# A Minibinder at the Helical Face of HPr

The target was an HPr family phosphocarrier protein from Atopobiaceae. HPr proteins relay phosphoryl groups in the bacterial system that imports sugars.

Target sequence: MAEKSFQYMVTDAAGLHARPASDLSKFAKSLGSKVTLVKGDKRVDAKSVLMIMAAGVSQGNTVTFEVSGDDAEREAAELEEFCKQNL

The site spanned two helical stretches and the edge of a neighboring sheet, and the starting binder was a minibinder of 93 residues. Every structure and binding outcome described here was computed, and none was measured.

Starting binder sequence: DEDVFITKNDIKRFIREYIENPPNPDDEDDIIDFLTDILDFLEAFENGKGPPPGIPLPPTDARKLIKALRKILDSGDYSYSALYKFIDEIDEL

A model of the two together, with the target as the first chain:
């Protein structure tokens, strides 16, 4: 099992609320890996729209995504690109 | 392994916030997708496949929320009148 992480600064004006949270959870669900969103001390399942919103991520906040699974390196790269294009 | 707690009231608040201030107010598919994600989360939680420990949501509350979500999603009516009636329903839970 592989693990890969990266940091991302959220640029969407809504942060990770409502529509961006829904979009992120849907993309993360398409991945086979476990995806964890880390903001400060909070660690949440990125496949859950409720957990993403509960993390309280605003525009300009930097978060860490931790991807764990057999395809973690590839899927982390795909997730990072998703973030650049959508968040 | 997470420290985040989501209560019944948090779920109600997130739903109300989305309905009252949607990022795409003219996009009916957007609200459907949002409500569907919440329904899927709660159904996984109730079935034991779901979210991490630390969510103090009794199974009976989850069932009531699921029932309300299925009702609005099956209705096909996402007018403000229908959505506010839905909010009123979940406030009673």
């Amino acid at each position: 099992m592989a693990e890969k992480s990266f940091q991302y600064m959220v640029t969407d004006a809504a942060g990770l609320h409502a529509r961006p949270a829904s979009d992120l959870s849907k993309f993360a669900k398409s991945l086979g890996s476990k995806v964890t969103l880390v903001k400060g001390d909070k660690r949440v399942d990125a496949k859950s729209v409720l957990m993403i919103m509960a993390a309280g991520v605003s525009q300009g906040n930097t978060v860490t995504f931790e991807v764990s699974g057999d395809d973690a390196e590839r899927e982390a790269a795909e997730l990072e690109e998703f973030c650049k294009q959508n968040l | 392994d997470e420290d985040v707690f989501i209560t019944k009231n948090d779920i109600k608040r997130f739903i109300r916030e989305y309905i009252e201030n949607p990022p795409n107010p003219d996009d009916e598919d957007d609200i459907i997708d949002f409500l569907t994600d919440i329904l899927d989360f709660l159904e996984a939680f109730e079935n034991g496949k779901g979210p991490p420990p630390g969510i103090p949501l009794p199974p009976t509350d989850a069932r009531k929320l699921i029932k309300a979500l299925r009702k609005i999603l099956d209705s096909g009516d996402y007018s403000y009148s229908a959505l506010y009636k839905f909010i009123d329903e979940i406030d009673e839970l």

On the target, one helix presented a hydrophobic patch of Val49, Leu50, Met51, Met53, Ala54 and Ala55, preceded by Ser48. The other offered the polar side chains of Arg19, Ser22, Lys26 and Lys29, with His17 and Ala18 in the adjoining loop. Lys42 and Val44 lay on the sheet.

In the starting model, the binder's Ile6, Phe14, Ile38 and Phe41 surrounded target Leu50. Binder Val4 reached toward the sheet, while Tyr18 and Pro23 lay by target Ala18. Each variant was made from the baseline, the best design so far, and compared with it.

## The hydrophobic patch and its borders

The first variant combined binder Ile6 to Lys with Phe34 to Tyr, and it ranked worse. Ile6, in the N-terminal loop, had rested on target Leu50, Met51 and Ala54, while Phe34, in the second helix, had grazed target Val49 and Met53. The variant could not be placed reliably on the target. Both substitutions brought polar groups to a nonpolar surface, where shedding water is costly, so either could have been responsible.

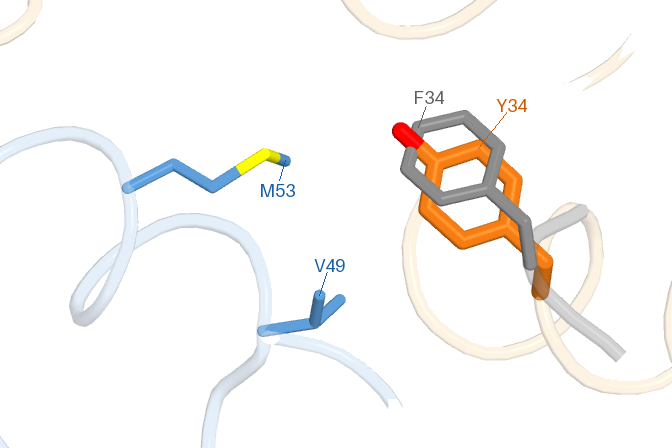
Binder Phe34 to Tyr is shown beside target Val49 and Met53, with the old side chain gray, the new one orange and the target's residues blue. Only one of the repeated predictions is pictured each time, with dashes for its possible hydrogen bonds; the discussion ignores those that don't recur across predictions.

Asp29 to Glu together with Asp37 to Ser, both in the binder's second helix, was predicted to strengthen binding. Asp37 had only brushed target Val49, whereas Ser37 packed against target Leu50 and hydrogen-bonded to its backbone. An exposed backbone NH at the start of a helix is a natural partner for a small hydroxyl, which also avoids burying a charge. Glu29 just reached target Lys26, where Asp29 had held no lasting contact. Binder Tyr18 also gained a hydrogen bond to target Ser22 and packing on Met53. Serine seemed the likelier contributor, though it was not tested alone, and the pair entered the baseline.

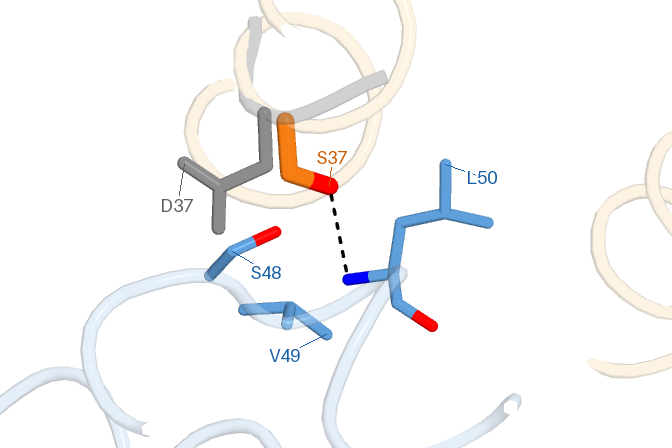
Binder Asp37 to Ser is shown with target Ser48, Val49 and Leu50, the old binder laid onto the new pose.

With Ile38 to Met, in the same helix, predicted affinity was lower. Both side chains touched target Leu50, but the surroundings shifted: binder Ile6 lost that leucine, and Tyr18 lost target Ser22 and Val49. A new hydrogen bond from binder Asp30 to target Ser22 did not make up the difference. The unbranched, flexible methionine may have braced the cluster less well than isoleucine.

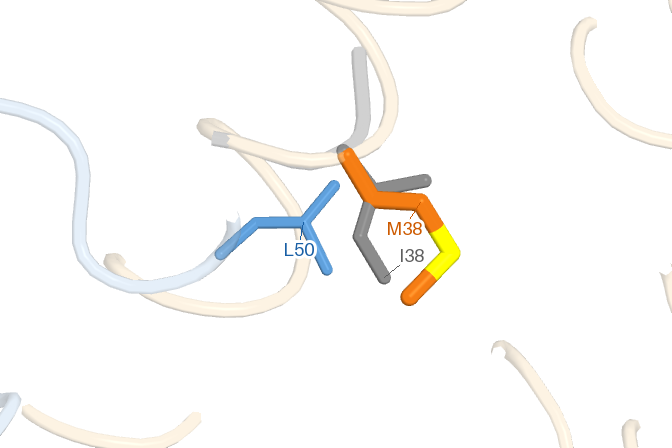
Binder Ile38 to Met is shown next to target Leu50.

Val4 to Met, in the binder's N-terminal loop, was predicted to be harmless but brought no gain. Valine had packed on target Met51 and Ala54. The longer methionine kept Met51 and exchanged Ala54 for Lys42 and Val44 on the sheet, apparently an even trade. The baseline kept valine.

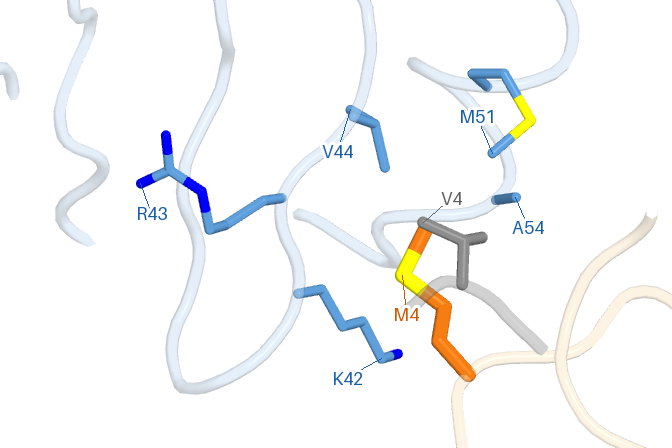
Binder Val4 to Met is shown among target Lys42, Arg43, Val44, Met51 and Ala54.

A variant carrying Tyr18 to Thr, Pro23 to Tyr, Ile38 to Gly and Phe41 to Trp ranked far worse and gave no dependable model of the complex. Binder Tyr18 had spanned target Ala18, Val49 and Met53 while bonding to Ser22, a reach that threonine lacks. Pro23 had rested on target Arg19, and Ile38 and Phe41 on target Leu50. Glycine would be expected to leave a cavity and loosen the helix, and tryptophan might crowd it, but the effects could not be separated.

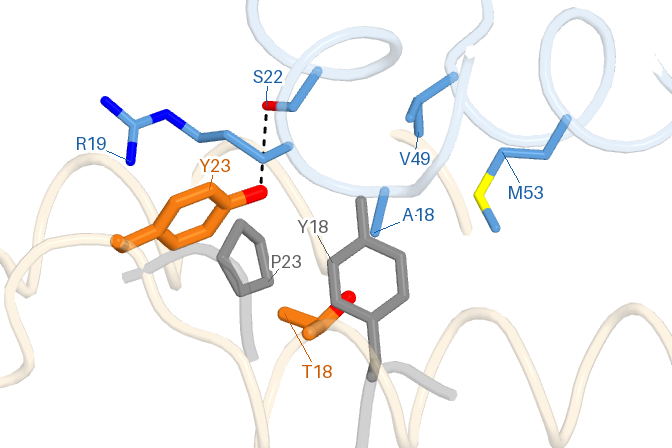
Binder Tyr18 to Thr and Pro23 to Tyr are shown with target Ala18, Arg19, Ser22, Val49 and Met53.

Phe14 to Leu, in the binder's first helix, was predicted to stabilize the complex. Leucine covered the same target residues as the ring had: Leu50, Met53 and Ala54. Binder Phe34 now reached target Leu50 too, suggesting that the smaller side chain let its neighbors settle more closely. Binder Tyr18 lost its contact with target Val49 and its hydrogen bond to Ser22, so that bond was evidently dispensable. Leu14 was carried forward.

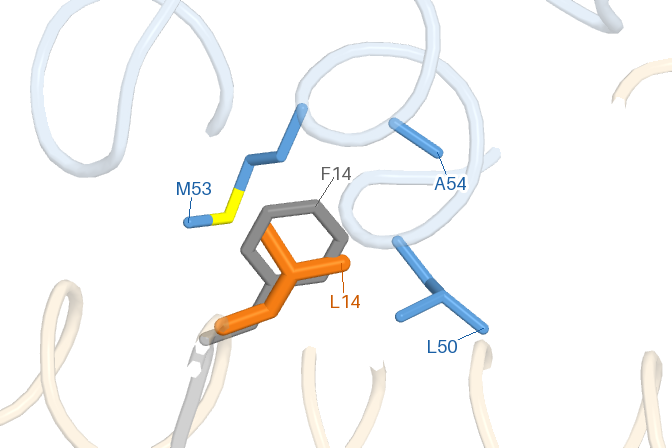
Binder Phe14 to Leu is shown against target Leu50, Met53 and Ala54.

## The polar helix and the flanking loops

The single substitution Pro23 to Gln was predicted to weaken binding greatly. In the loop after the binder's first helix, proline had packed on target Arg19 and hydrogen-bonded to it through the backbone. With glutamine, no convincing bound arrangement emerged. A compact, conformationally restricted residue may have been needed to hold this loop against the arginine.

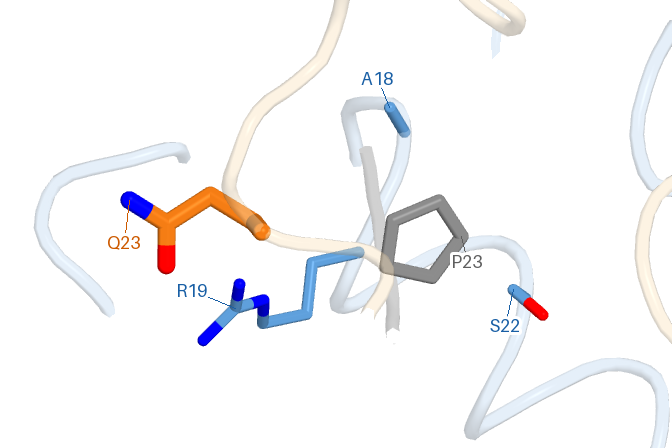
Binder Pro23 to Gln is shown near target Ala18, Arg19 and Ser22, the variant laid onto the earlier design's pose.

Pairing Asp30 to Ala with Ile38 to Met was predicted to be very harmful. Binder Asp30, in the second helix, had formed a hydrogen bond with target Ser22 and a salt bridge with Lys26, and alanine replaced neither. Met38 still met target Leu50, but binder Ser37 lost its packing on target Ser48. Since methionine had already fared poorly alone, the decline could not simply be charged to the missing carboxylate.

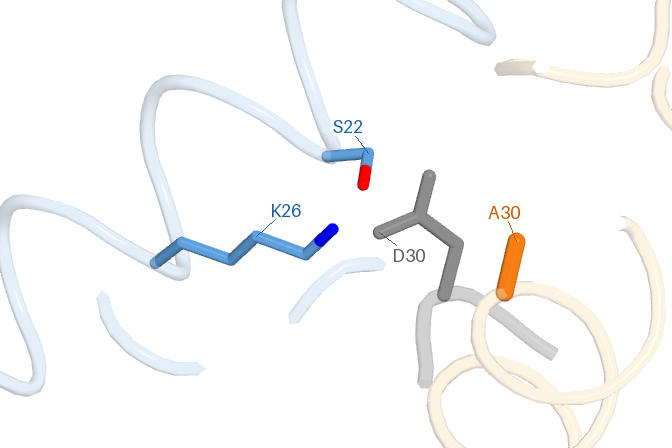
Binder Asp30 to Ala is shown with target Ser22 and Lys26.

Asp1 to Ser was joined by Glu2 to Asn, Pro22 to Gly and Ile38 to Leu, and the variant ranked about level with the baseline. The binder's first two residues only skimmed target Arg43 beforehand, and afterward added faint contacts with Asp41 and Val44. Gly22 came lightly against target Ala18 and Arg19. Leu38 kept the packing on target Leu50, although binder Phe34 lost target Met53. A branched aliphatic replacement thus seemed tolerable at position 38, at least in this company. None of these changes was retained.

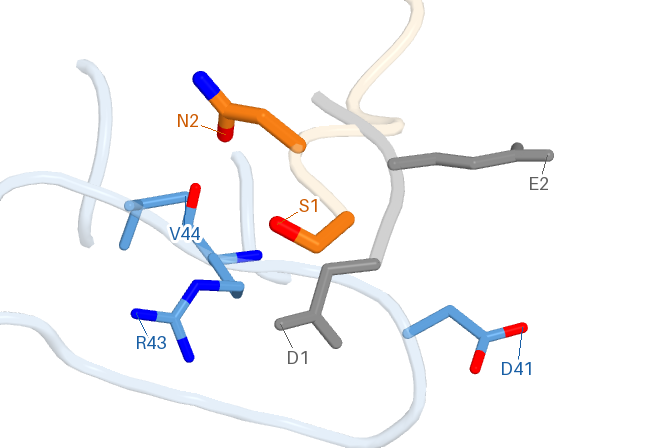
Binder Glu2 to Asn and Asp1 to Ser are shown beside target Asp41, Arg43 and Val44.

Predicted affinity was much lower for the combination of Pro22 to Leu, Glu29 to Asp, Phe34 to Trp and Phe41 to His, and its position on the target was uncertain. Binder Pro22 had made no persistent contact, and Glu29 had lain against target Lys26. Phe34 had covered target Val49, Leu50 and Met53, with Phe41 also on Leu50. A bulkier ring and a more polar one plausibly disturbed this cluster, though the shortened acid and altered loop may have contributed.

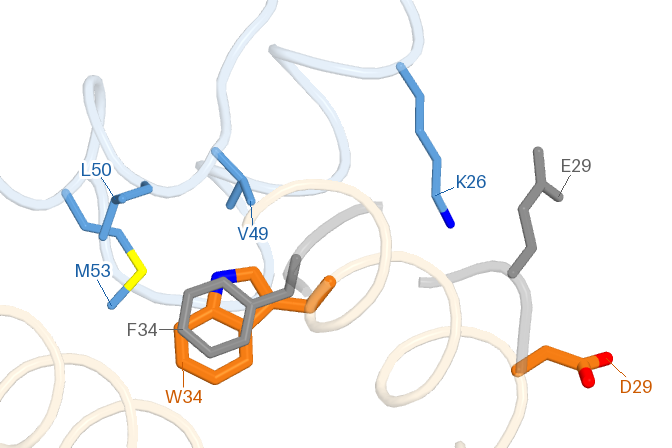
Binder Phe34 to Trp and Glu29 to Asp are shown with target Lys26, Val49, Leu50 and Met53.

The next variant, with Val4 to Met, Pro22 to Gly, Asp30 to Ala and Pro52 to Glu, ranked better. Binder Met4 added target Lys42 and Val44 to valine's contact with Met51, and Gly22 edged up to target Ala18 and Arg19. Ala30 gave up the polar bonds to target Ser22 and Lys26, while loop position 52 stayed clear of the target. Elsewhere, binder Glu17 gained packing on target His17 and Met53, and binder Asp1 came near the like-charged target Asp41. No one substitution could be credited, but the Asp30 salt bridge was not essential in this setting. All four joined the baseline.

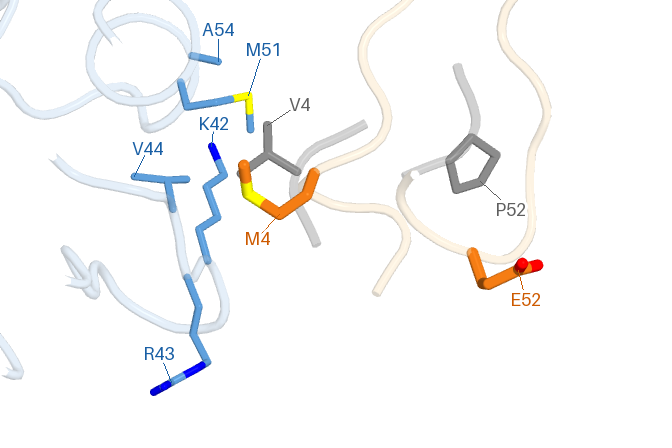
Binder Val4 to Met and Pro52 to Glu are shown, with target Lys42, Arg43, Val44, Met51 and Ala54 drawn.

## The periphery and the rim

Asp1 to Ser with Phe45 to Val was predicted to be helpful. Serine removed the negative side chain near target Asp41 and made no regular contact of its own, so relief of repulsion was a reasonable explanation. Position 45, in the binder's second helix, had no lasting target contact with either residue, and any effect there was presumably indirect. This variant became the baseline.

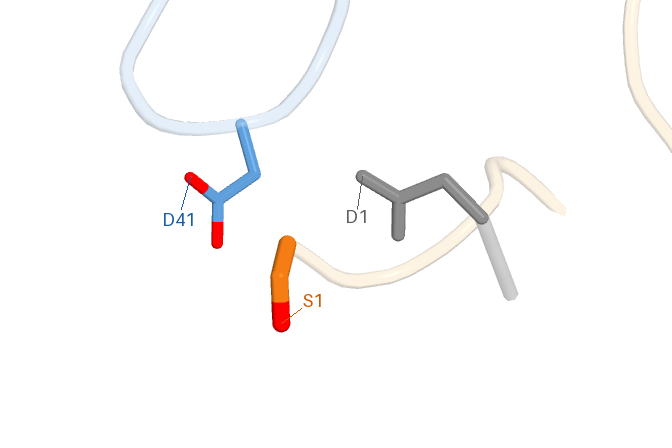
Binder Asp1 to Ser is shown near target Asp41, the old binder laid onto the new pose.

Ser1 to Leu plus Pro23 to Phe was predicted to destabilize the complex. The binder's first residue remained off the target. Proline had fitted against target Arg19 and Ser22, but phenylalanine engaged neither, and binder Met4 lost target Ala55. As with glutamine, a larger side chain seemed unsuited to position 23, although Leu1 could have shared the blame.

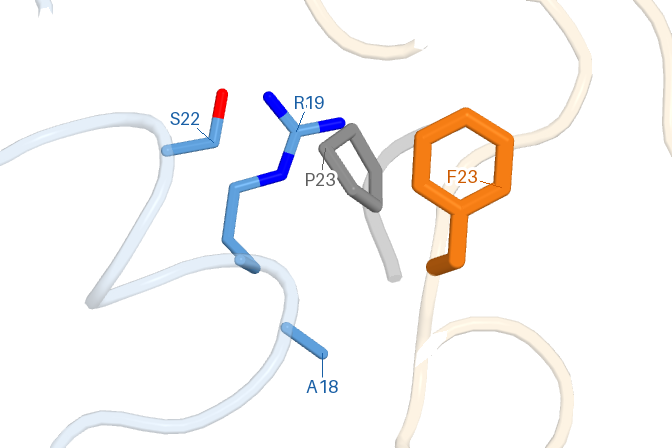
Binder Pro23 to Phe is shown with target Ala18, Arg19 and Ser22.

A variant with Pro53 to Ala, in a binder loop, and Ala68 to Leu, in the third helix, ranked worse. Neither position engaged the target before or after, yet binder Phe34 lost its packing on target Leu50. The contacts offered no direct cause, and a shift within the binder's own fold was only a possibility.

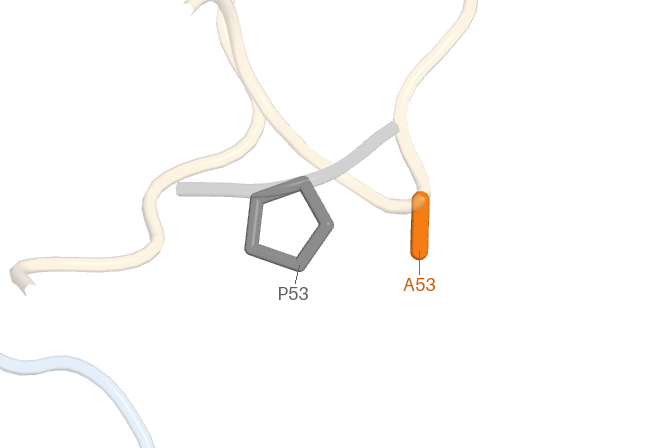
Binder Pro53 to Ala is shown with the old binder laid onto the new pose and no target residue close enough to draw.

Glu2 to Gln, Tyr18 to Met, Phe34 to Leu and Ile38 to Arg were together predicted to weaken binding severely, leaving no trustworthy pose. Binder Glu2 had been free of the target, but Tyr18 had packed on target Met53, Phe34 on Val49, Leu50 and Met53, and Ile38 on Leu50. A charge beside that leucine was an obvious suspect, as was the loss of both aromatic rings.

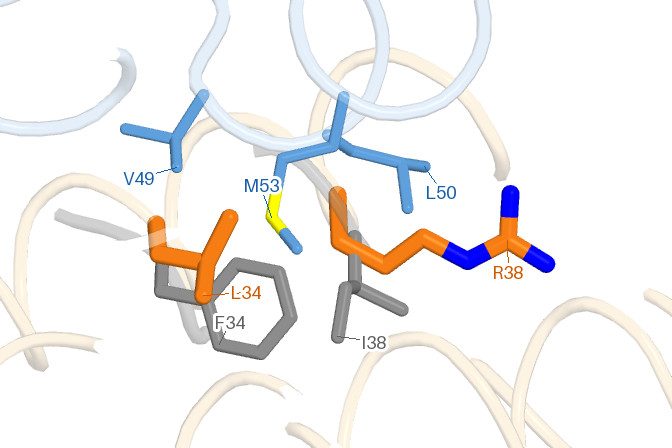
Binder Phe34 to Leu and Ile38 to Arg are shown with target Val49, Leu50 and Met53, the variant laid onto the earlier design's pose.

Pro23 to Val with Asp33 to Asn left predicted affinity essentially unchanged. Valine, compact like proline, kept the packing on target Arg19 but not on Ser22. In the binder's second helix, Asn33 replaced a salt bridge to target Lys29 with hydrogen bonds to Ser25 and Lys29. This edge apparently accepted neutral polar contacts in place of an ion pair. The baseline stood.

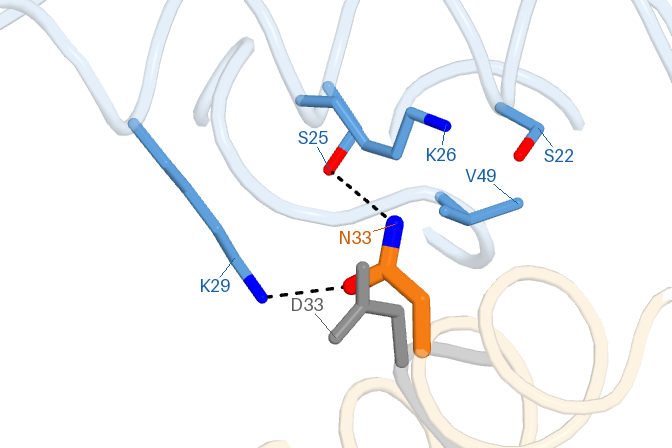
Binder Asp33 to Asn is shown with target Ser22, Ser25, Lys26, Lys29 and Val49.

## The assembled interface

The best design overall was the baseline established by Asp1 to Ser and Phe45 to Val. It also carried Met4, Leu14, Gly22, Glu29, Ala30, Ser37 and Glu52. It ranked far better than the starting binder, and its interface was predicted with confidence.

Final binder sequence: SEDMFITKNDIKRLIREYIENGPNPDDEEAIIDFLTSILDFLEAVENGKGPEPGIPLPPTDARKLIKALRKILDSGDYSYSALYKFIDEIDEL

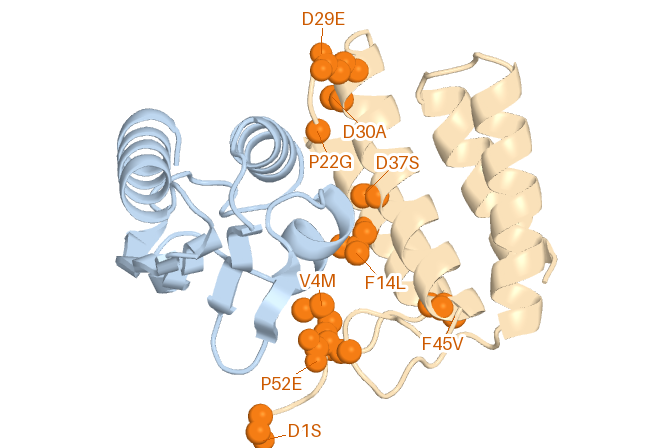
The whole final complex is shown with the target pale blue, the binder pale orange and the side chains that differ from the start as orange spheres.

The predictions favored a close-fitting nonpolar enclosure for target Leu50 and Met53. Binder Leu14, Phe34, Ile38 and Phe41 surrounded the leucine, with Tyr18 and Glu17 joining in on the methionine. Ile6 and Met4 extended the cover over target Met51, Ala54 and the sheet. Leucine was preferred to phenylalanine at binder position 14, and a branched aliphatic residue to methionine at 38. At 37, the favored design used a small hydroxyl to bond to the backbone of target Leu50.

Around this center, the predictions favored compact proline or valine at binder position 23, against target Arg19. Binder Glu29 and Asp33 paired with target Lys26 and Lys29, though individual salt bridges on this rim appeared negotiable. The features to avoid, several inferred only from combined substitutions, were charges or cavities in the hydrophobic cluster, wholesale replacement of its rings at 18, 34 and 41, long or bulky side chains at 23, and an acidic residue near target Asp41.